# A nanobody against a DUF7768 domain-containing protein

The starting design was a nanobody modelled against a largely helical surface of a DUF7768 domain-containing protein, which it touched with all three CDR loops and part of its framework.

Target sequence: MKLVYTAISKKLFYFKMHISKFVLEKDCIPLNPYMLWEYFMLDTIERDKIREANNTLVEKADELWVFGEVSDGVLAEIKLAKERQKPIKYFAVVDSKEIKEISKDEIEFEKELENTSKDEL

Starting nanobody: QVQLVESGGGLVQAGGSLRLSCAASGFIENIYLTAWFRRAPGKEREFVAAIILVVDVTFYTDSVKGRFTISRDHAKNTVSLQMNSLRPEDTAVYYCATNLFVSEYSYWGQGTRVTVSA

Here is the predicted structure of the unmutated complex.
């Protein structure tokens, strides 16, 4: 089975388990940082070390799948995946339950990145 | 459900070694990560080491780095913590914990006691 890193907007934290199930239903293994680090997020590990670990997971993944709006953290993961020539797919969550594949041109950036070009995707 | 059983704790002199094991049973197909935590008397539980099973990536708290090694035995569904160069401050109850790909719950063992005498 392929390993898929799920690059997820923090706005979709409540949806983390549904995203992992969606990836499993596509016969892929989800590398989902919100599912992986959940009990560690009680401040038992430094945030910078978690980011380094997530970058390692992106490098070990076969593909990167993006869910929801692109934040600076997600954009950094996208750039790493592009550098490693990994396939990237983009998804939207519709009506708070349905996950639909979309083109990169349909991706929205979070507010802090509103001036960022989609060429960086 | 996942059940975890720790073993291998005991009394050892400073500088000695112990090997802890965490045996997993039940619905174990989707185990994502296994970690070791410890709790010394009067202190909060602290992270010791973890292994992300699908990619064999390991992590350690700084105080055990170079002394402890986490590893897995795929055939036996066990995760082990090799503890070398033990110090009195390593004295604690050691717990293994795991999470799954698609469950919001973490599963914990009952703990195994490690005592390191001066």
């Amino acid at each position: 089975m392929k390993l898929v890193y799920t690059a997820i907007s923090k706005k979709l934290f409540y949806f983390k388990m549904h995203i992992s199930k969606f990836v499993l239903e596509k016969d892929c293994i989800p590398l989902n940082p919100y599912m992986l680090w959940e009990y560690f997020m009680l401040d038992t590990i430094e945030r910078d070390k978690i980011r380094e670990a997530n970058n390692t997971l992106v490098e070990k993944a076969d593909e990167l799948w993006v869910f929801g709006e692109v934040s600076d953290g997600v954009l950094a993961e996208i750039k790493l995946a592009k550098e490693r020539q990994k396939p990237i797919k983009y998804f939207a969550v519709v009506d708070s339950k349905e996950i639909k594949e979309i083109s990169k041109d349909e991706i929205e950036f979070e507010k802090e990145l509103e001036n960022t070009s989609k060429d960086e995707l | 459900q996942v059940q975890l059983v720790e073993s291998g704790g005991g009394l050892v002199q400073a500088g000695g070694s112990l090997r802890l094991s965490c045996a997993a049973s039940g619905f174990i197909e989707n185990i994502y990560l296994t970690a070791w935590f410890r709790r010394a008397p009067g202190k909060e539980r602290e992270f010791v080491a973890a292994i992300i099973l699908v990619v064999d990536v390991t992590f350690y708290t700084d105080s055990v780095k170079g002394r402890f090694t986490i590893s897995r035995d795929h055939a036996k569904n066990t995760v082990s913590l090799q503890m070398n160069s033990l110090r009195p401050e390593d004295t604690a109850v050691y717990y293994c914990a795991t999470n799954l790909f698609v469950s919001e719950y973490s599963y914990w063992g009952q703990g195994t006691r490690v005592t390191v005498s001066a």

Structures and outcomes alike were computed rather than measured, with each effect drawn from a comparison of predicted interfaces. Numbering ran sequentially along each chain, without an antibody scheme.

In CDR1, binder Tyr32 hydrogen-bonded to the backbone of target Pro30 and Asn32, and binder Leu33 lay against target Leu36. CDR2 covered a mostly nonpolar patch around target Trp37, while the framework met target Phe40 and Ile45. CDR3 reached target Ser20, Lys21 and Ile29 and the backbone of Met35 and Leu36.

## CDR1 and CDR3

Following Leu33Ala + Asn99Val + Phe101Leu, the target was predicted to be bound about as well as by the starting design, which remained the current lead. Binder residue 99 exchanged hydrogen bonds to the backbone of target Met35 and Leu36 for packing against Tyr39 and Phe40. Binder residue 33 shifted from target Leu36 to Phe40, and residue 101 from target Ile29 to Pro30. Gains and losses may have cancelled.

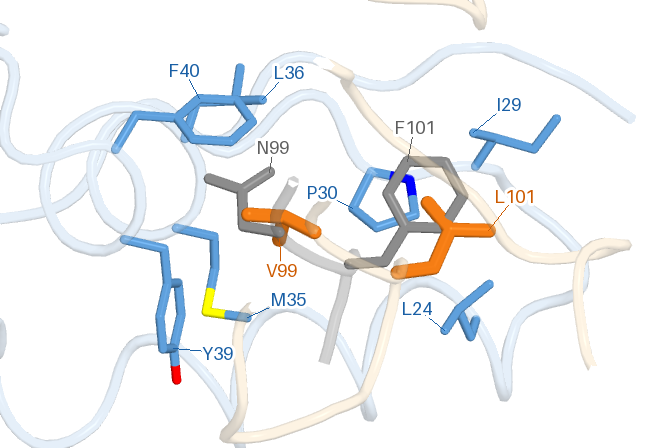
Asn99Val and Phe101Leu near target Pro30, Leu36 and Phe40, with old side chains gray, new ones orange and target residues blue. Throughout, dashed lines are the polar contacts of just the one model drawn; only those that persist from model to model count as bonds in the text.

As for Tyr32Arg + Leu100Val + Val102Phe, the nanobody ended up with worse predicted binding and no reliable placement. Binder Tyr32 had rested against target Pro30, Met35 and Leu36, a nonpolar setting probably ill suited to arginine. The larger ring at binder position 102 could also have crowded target Ser20 and Lys21.

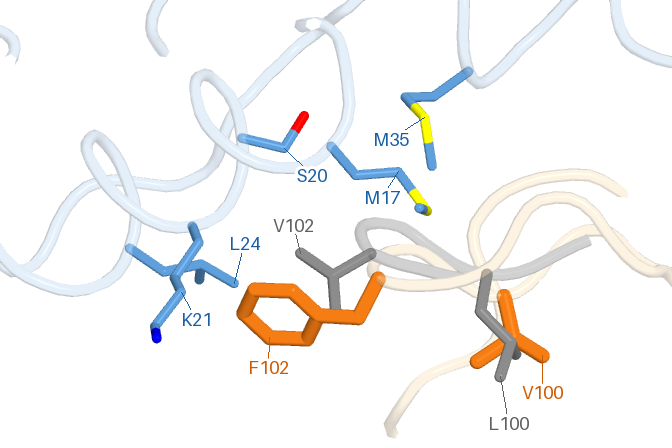
Val102Phe and Leu100Val near target Ser20, Lys21 and Met35.

When the binder underwent Ala35Val + Phe101Tyr + Glu104Ile, its complex was expected to form about as readily, and the lead stayed unchanged. Binder Val35 gained contact with target Met41, and Tyr101 reached target Leu24 as well as Ile29. Binder residue 104 remained peripheral. The contacts did not explain why the extra packing brought no benefit.

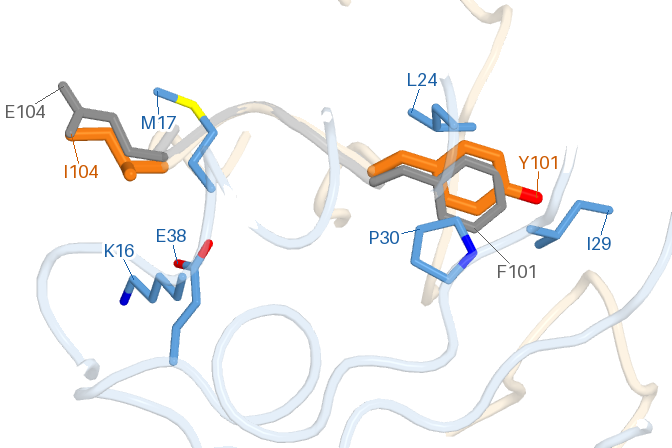
Phe101Tyr and Glu104Ile near target Met17, Leu24 and Ile29.

The replacement set Tyr32Arg + Leu33Lys + Val102Ile was predicted to underperform the current lead by a wide margin, and its position on the target was uncertain. Two positive side chains replaced binder residues that had covered target Leu36. Burying charge there would probably be costly, although no single replacement could be blamed.

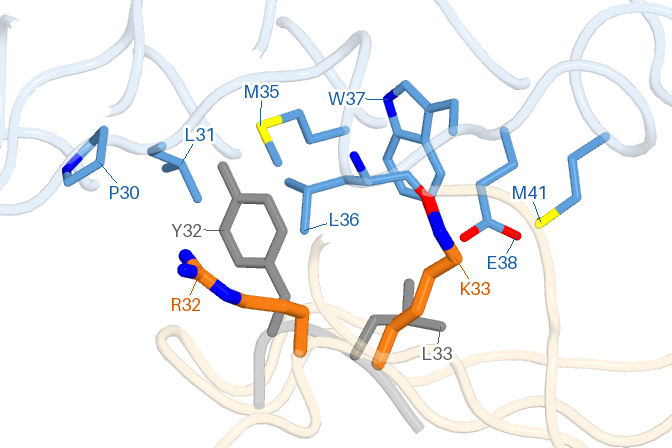
Tyr32Arg and Leu33Lys near target Pro30, Met35, Leu36 and Trp37.

## The three loops around target Pro30 to Phe40

Checked in silico, Ile52Val + Leu53Ile + Phe101Leu looked like an upgrade and became the current lead. Binder Val52, one carbon smaller than isoleucine, kept target Leu36 and Trp37 but lost Leu57. Binder residue 53 made no consistent contact in either form, and residue 101 moved from target Ile29 to Pro30. The smaller side chains may have fitted more comfortably, but Phe101Leu had also appeared in a neutral candidate, and the source of the gain was unclear.

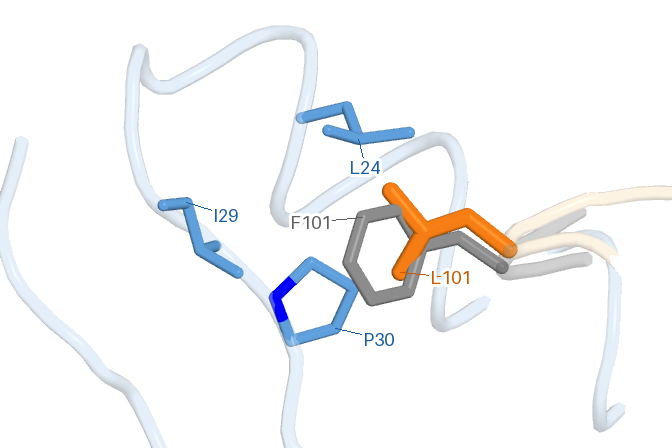
Phe101Leu near target Leu24, Ile29 and Pro30.

The Leu33His + Asn99Asp + Leu101Gly variant was predicted to bind far worse than this new lead and could not be placed with confidence. In the lead, binder Leu33 touched target Leu36, Trp37 and Phe40, while binder Asn99 and Leu101 met target Phe40 and Pro30, respectively. Adding polarity and charge while deleting a side chain plausibly left this hydrophobic stretch poorly covered.

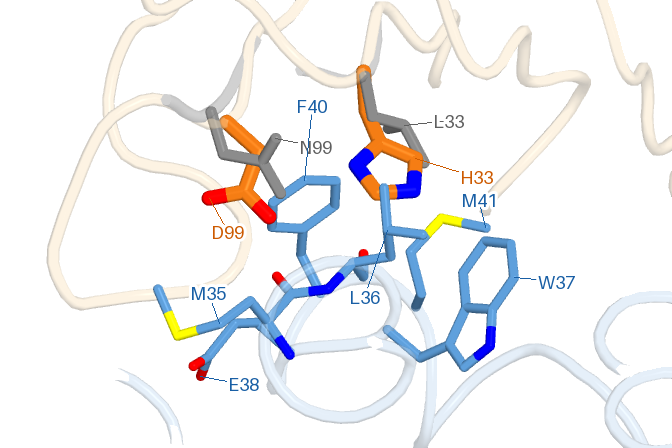
Leu33His and Asn99Asp, overlaid on the lead's pose, near target Leu36, Trp37 and Phe40.

Following Tyr32His + Val52Asp + Asn99Ser, the target was expected to be bound far less well than by the current lead. No dependable arrangement emerged. Aspartate at binder position 52 would have set a charge against target Leu36 and Trp37, and the shorter His32 may have missed the target backbone that tyrosine reached.

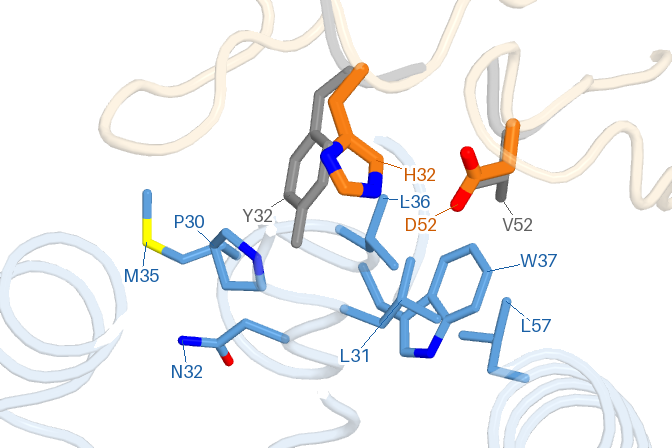
Tyr32His and Val52Asp, overlaid on the lead's pose, near target Pro30, Asn32, Leu36 and Trp37.

As for Asn30Asp + Leu33Asp + Glu104Pro, modelled binding ended up much worse, with the docking unresolved. Of these binder residues, only Leu33 had been well engaged, against target Leu36, Trp37 and Phe40. A carboxylate there was the likeliest problem, though proline might also have distorted CDR3.

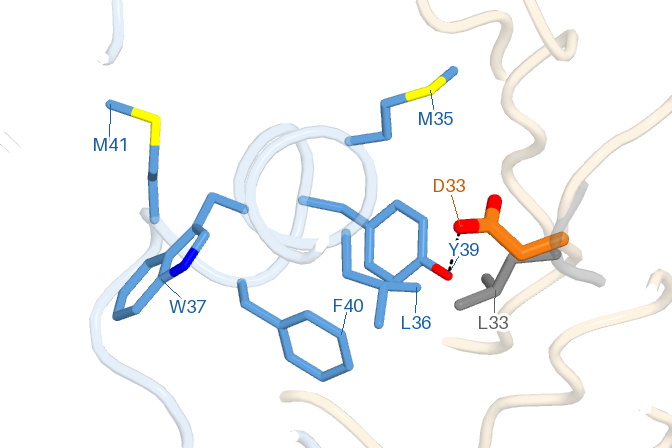
Leu33Asp near target Leu36, Trp37 and Phe40.

When the binder underwent Tyr32Phe + Leu33His + Ser106Gly, the complex was predicted to form far less readily, and its geometry was unreliable. Phenylalanine kept the ring at binder position 32 but lacked the hydroxyl that presumably bonded to the target backbone. The other replacements both altered residues touching target Phe40, so the hydroxyl's contribution was not isolated.

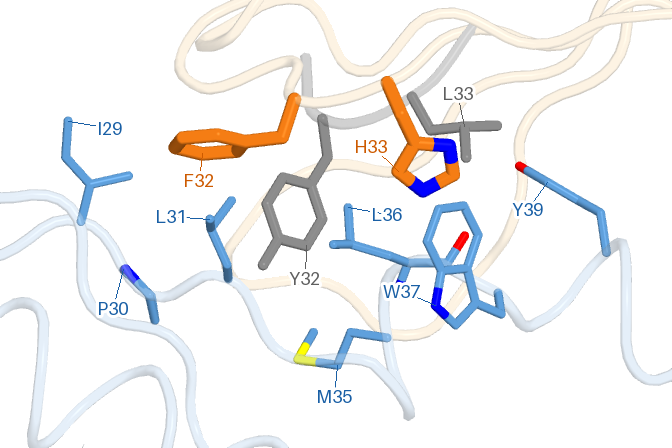
Tyr32Phe and Leu33His near target Pro30, Met35, Leu36 and Trp37.

The set Tyr32Asp + Val52Trp + Leu101Arg stood far below the current lead in predicted binding and yielded no trustworthy pose. Two binder residues that had rested on target Pro30 became charged. Tryptophan may also have been too large for the space that binder Val52 filled beside target Leu36 and Trp37.

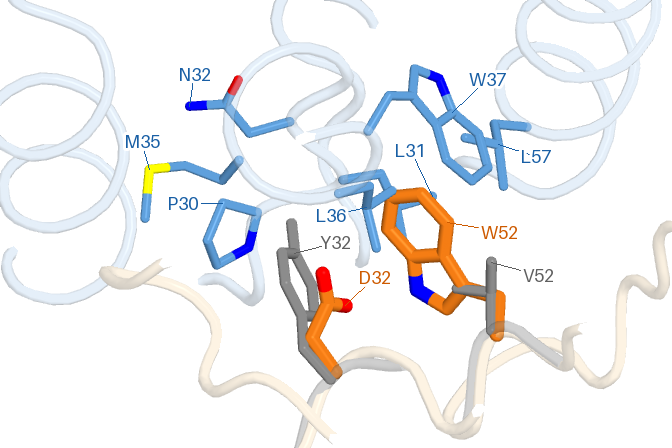
Tyr32Asp and Val52Trp, overlaid on the lead's pose, near target Pro30, Leu36 and Trp37.

## CDR3 beside target Met17

Checked computationally, Ser103Pro looked like a downgrade. Binder Ser103 had only grazed target Met17 and Met35, and proline still brushed Met17. Nearby, binder Val102 lost target Ser20 and Lys21, while binder Glu104 gained contact with target Met35 and a salt bridge to Lys16. Proline's restricted backbone probably reshaped the loop at a cost that the new contacts did not repay.

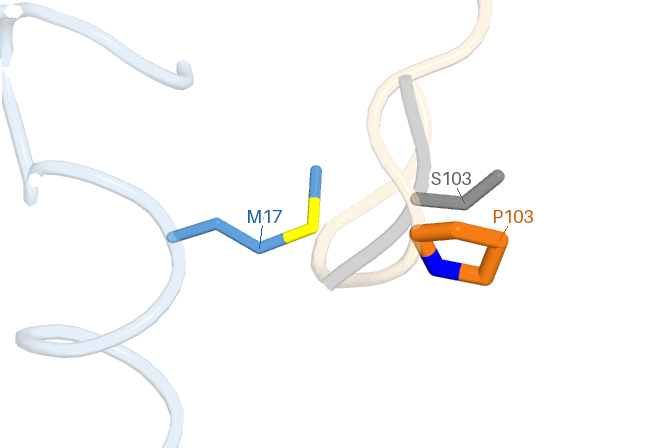
Ser103Pro beside target Met17.

## The surface around target Trp37

The Phe59Met variant was predicted to bind the target better and became the current lead. Binder Phe59 had lain against target Trp37 and Ala53. Methionine kept Trp37 and exchanged Ala53 for target Ile45, Lys49 and Ile50, suggesting that a flexible nonpolar chain could reach surface that the ring had missed in this design.

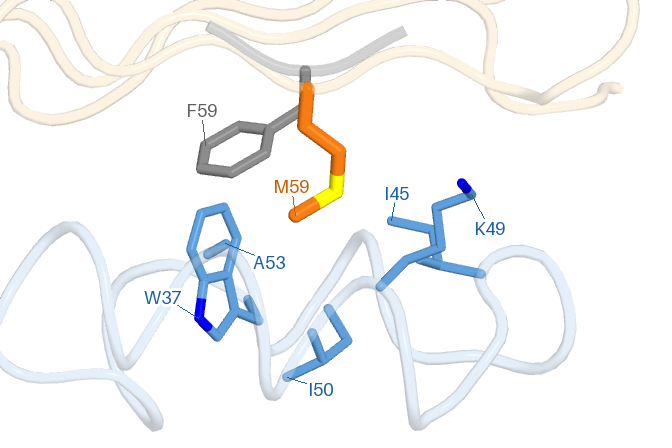
Phe59Met among target Trp37, Ile45, Lys49, Ile50 and Ala53.

Following Leu33Phe, the target was predicted to be bound less well than by the current lead. The ring retained target Leu36, Trp37 and Phe40 and added Met41, while binder Met59 traded target Ile50 for Met41. The rigid bulk may have disturbed neighbouring packing despite touching more of the target.

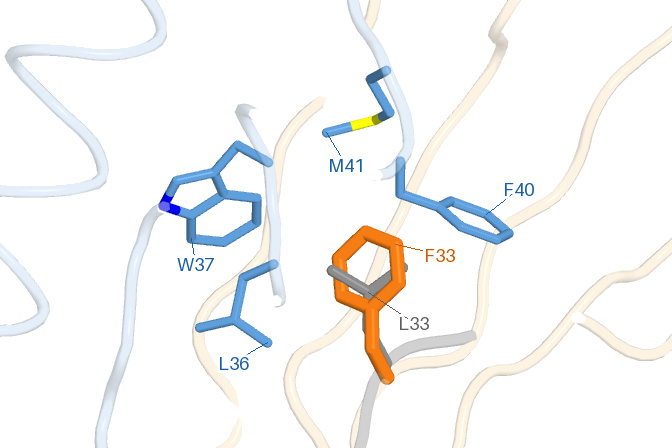
Leu33Phe near target Leu36, Trp37, Phe40 and Met41.

As for Val57Ala + Met59Phe + Val102Arg, the nanobody ended up with better predicted binding, and all three replacements were carried forward. Binder Ala57 kept target Lys60 but released Thr56 and Leu57. The restored Phe59 met target Trp37, Ala53 and Thr56, and binder residue 102 moved from target Ser20 and Lys21 to Leu24.

Elsewhere, binder Val52, Val55 and Glu104 gained target Leu57, Leu3 and Lys16, respectively. Binder Asp62 no longer sat near the like charge of target Glu46, although binder Asn99 lost a hydrogen bond to the backbone of target Met35. Trimming residue 57 may have made room for the ring at 59, but the arginine could equally have contributed.

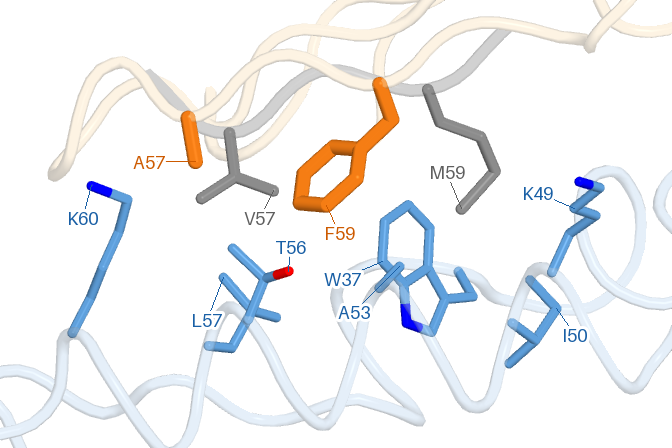
Met59Phe and Val57Ala near target Trp37, Ala53, Thr56 and Lys60.

## Target Leu36 and the neighbouring helices

When the binder underwent Tyr32Trp + Ala50Met + Phe59Ser, its complex was expected to form far less readily, and no convincing placement was found. Tryptophan probably could not reproduce tyrosine's bonds to the backbone of target Pro30 and Asn32. Serine also removed the ring covering target Trp37, Ala53 and Thr56, while methionine added bulk near target Met41.

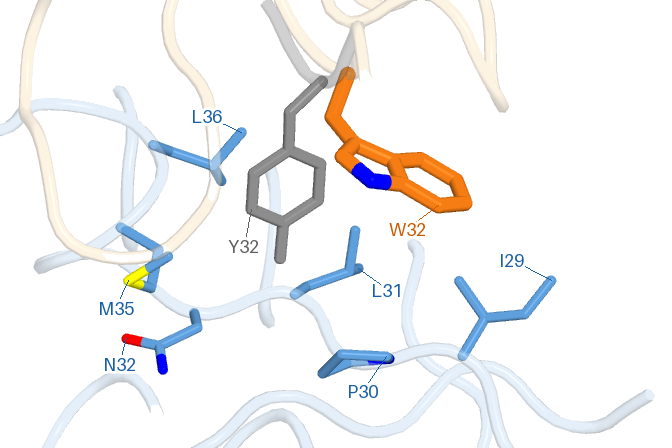
Tyr32Trp, overlaid on the lead's pose, near target Pro30, Asn32, Met35 and Leu36.

The replacement set Thr98Leu + Asn99Trp + Leu101Tyr fell far short of the current lead in computed binding, leaving its contacts uncertain. Binder Asn99 had bonded to the backbone of target Leu36 and touched Phe40, and binder Leu101 had met target Leu24 and Pro30. Enlarging three CDR3 residues together may have overfilled this region.

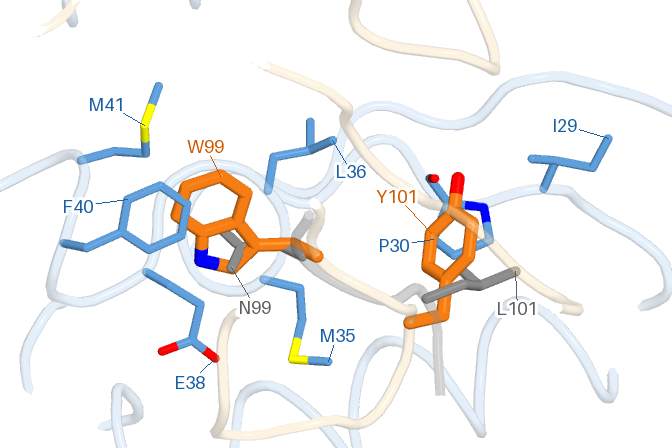
Asn99Trp and Leu101Tyr, overlaid on the lead's pose, near target Pro30, Leu36 and Phe40.

Checked in silico, Tyr32Arg + Ala57Lys + Asn99Leu looked like a large downgrade, without a well-defined complex. Besides losing binder Tyr32, the candidate put a positive charge where alanine had faced target Lys60, inviting repulsion. The leucine side chain at binder position 99 could offer no hydrogen bond to target Leu36.

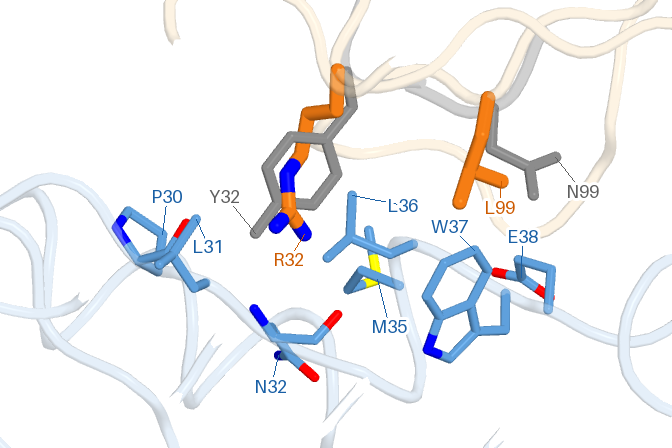
Tyr32Arg and Asn99Leu, overlaid on the lead's pose, near target Pro30, Asn32, Met35 and Leu36.

The Leu33Met variant was predicted to bind about as well as the current lead and was not kept. Methionine preserved contact with target Leu36 and Trp37 and added Met41. Phenylalanine had also reached Met41 without benefit, and methionine's flexibility may explain why it was better tolerated.

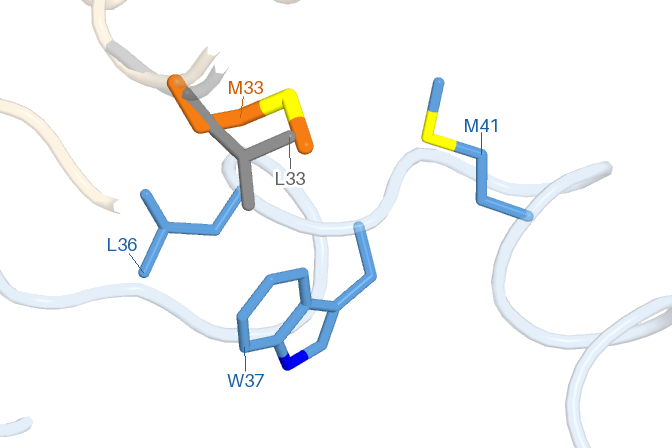
Leu33Met near target Leu36, Trp37 and Met41.

Following Leu33Met + Ala57Glu + Phe59Tyr, the target was predicted to be bound far more weakly than by the current lead, with no credible pose. Leu33Met alone had been neutral, which pointed to the CDR2 pair. Although glutamate might have paired with target Lys60, its size and charge, or the new hydroxyl near target Ala53, probably disrupted close packing.

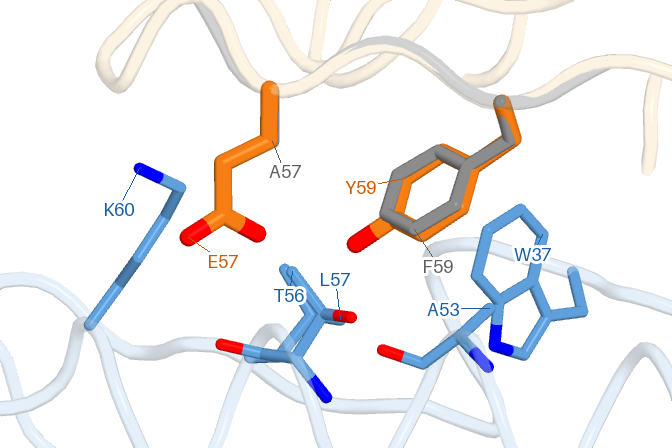
Phe59Tyr and Ala57Glu, overlaid on the lead's pose, near target Trp37, Ala53, Thr56 and Lys60.

## The whole interface

The best design carried Ile52Val + Leu53Ile + Val57Ala + Phe101Leu + Val102Arg, with position 59 back at phenylalanine. It was predicted to bind far better than the starting design, and its interface was modelled with moderate confidence.

Final nanobody: QVQLVESGGGLVQAGGSLRLSCAASGFIENIYLTAWFRRAPGKEREFVAAIVIVVDATFYTDSVKGRFTISRDHAKNTVSLQMNSLRPEDTAVYYCATNLLRSEYSYWGQGTRVTVSA

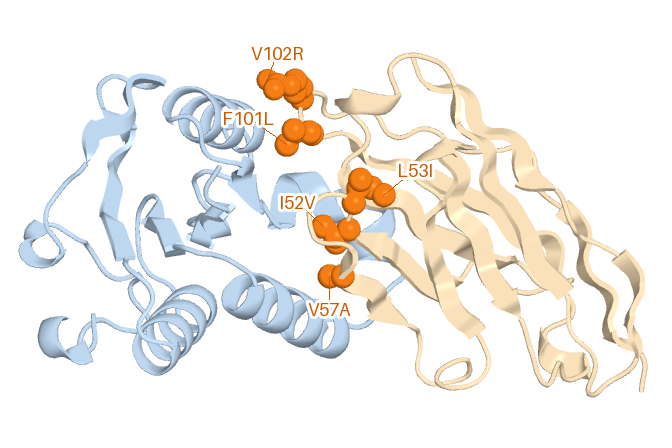
The final complex, with the target pale blue, the binder pale orange and side chains that differ from the start as orange spheres.

The predictions favored a mostly nonpolar binder surface over target Leu36, Trp37 and Phe40, supported by framework Phe37, Phe47 and Trp108. They favored keeping binder Tyr32, which combined packing with hydrogen bonds to the target backbone. Every candidate that replaced it fared worse, though none changed it alone. Binder position 33 was best served by leucine or methionine, and less well by phenylalanine.

In CDR2, the preferred combination was compact Val52 and Ala57 beside a hydrophobic residue 59: methionine in one background, phenylalanine once Ala57 and Arg102 were present. In CDR3, the best design used Asn99 against target Leu36 and Phe40, with Leu101 and Arg102 on target Leu24, although binder Val99 and Tyr101 each appeared in neutral candidates.

The predictions argued against proline at binder position 103 and, on the evidence of combined replacements only, against charge at 32, 33, 52 or 57, added polarity at 59, and tryptophan at 32, 52 or 99. Overall, they favored uncharged, closely fitting side chains at the centre, with charged residues at the rim, where binder Asp62 and Glu104 paired with target Lys49 and Lys16.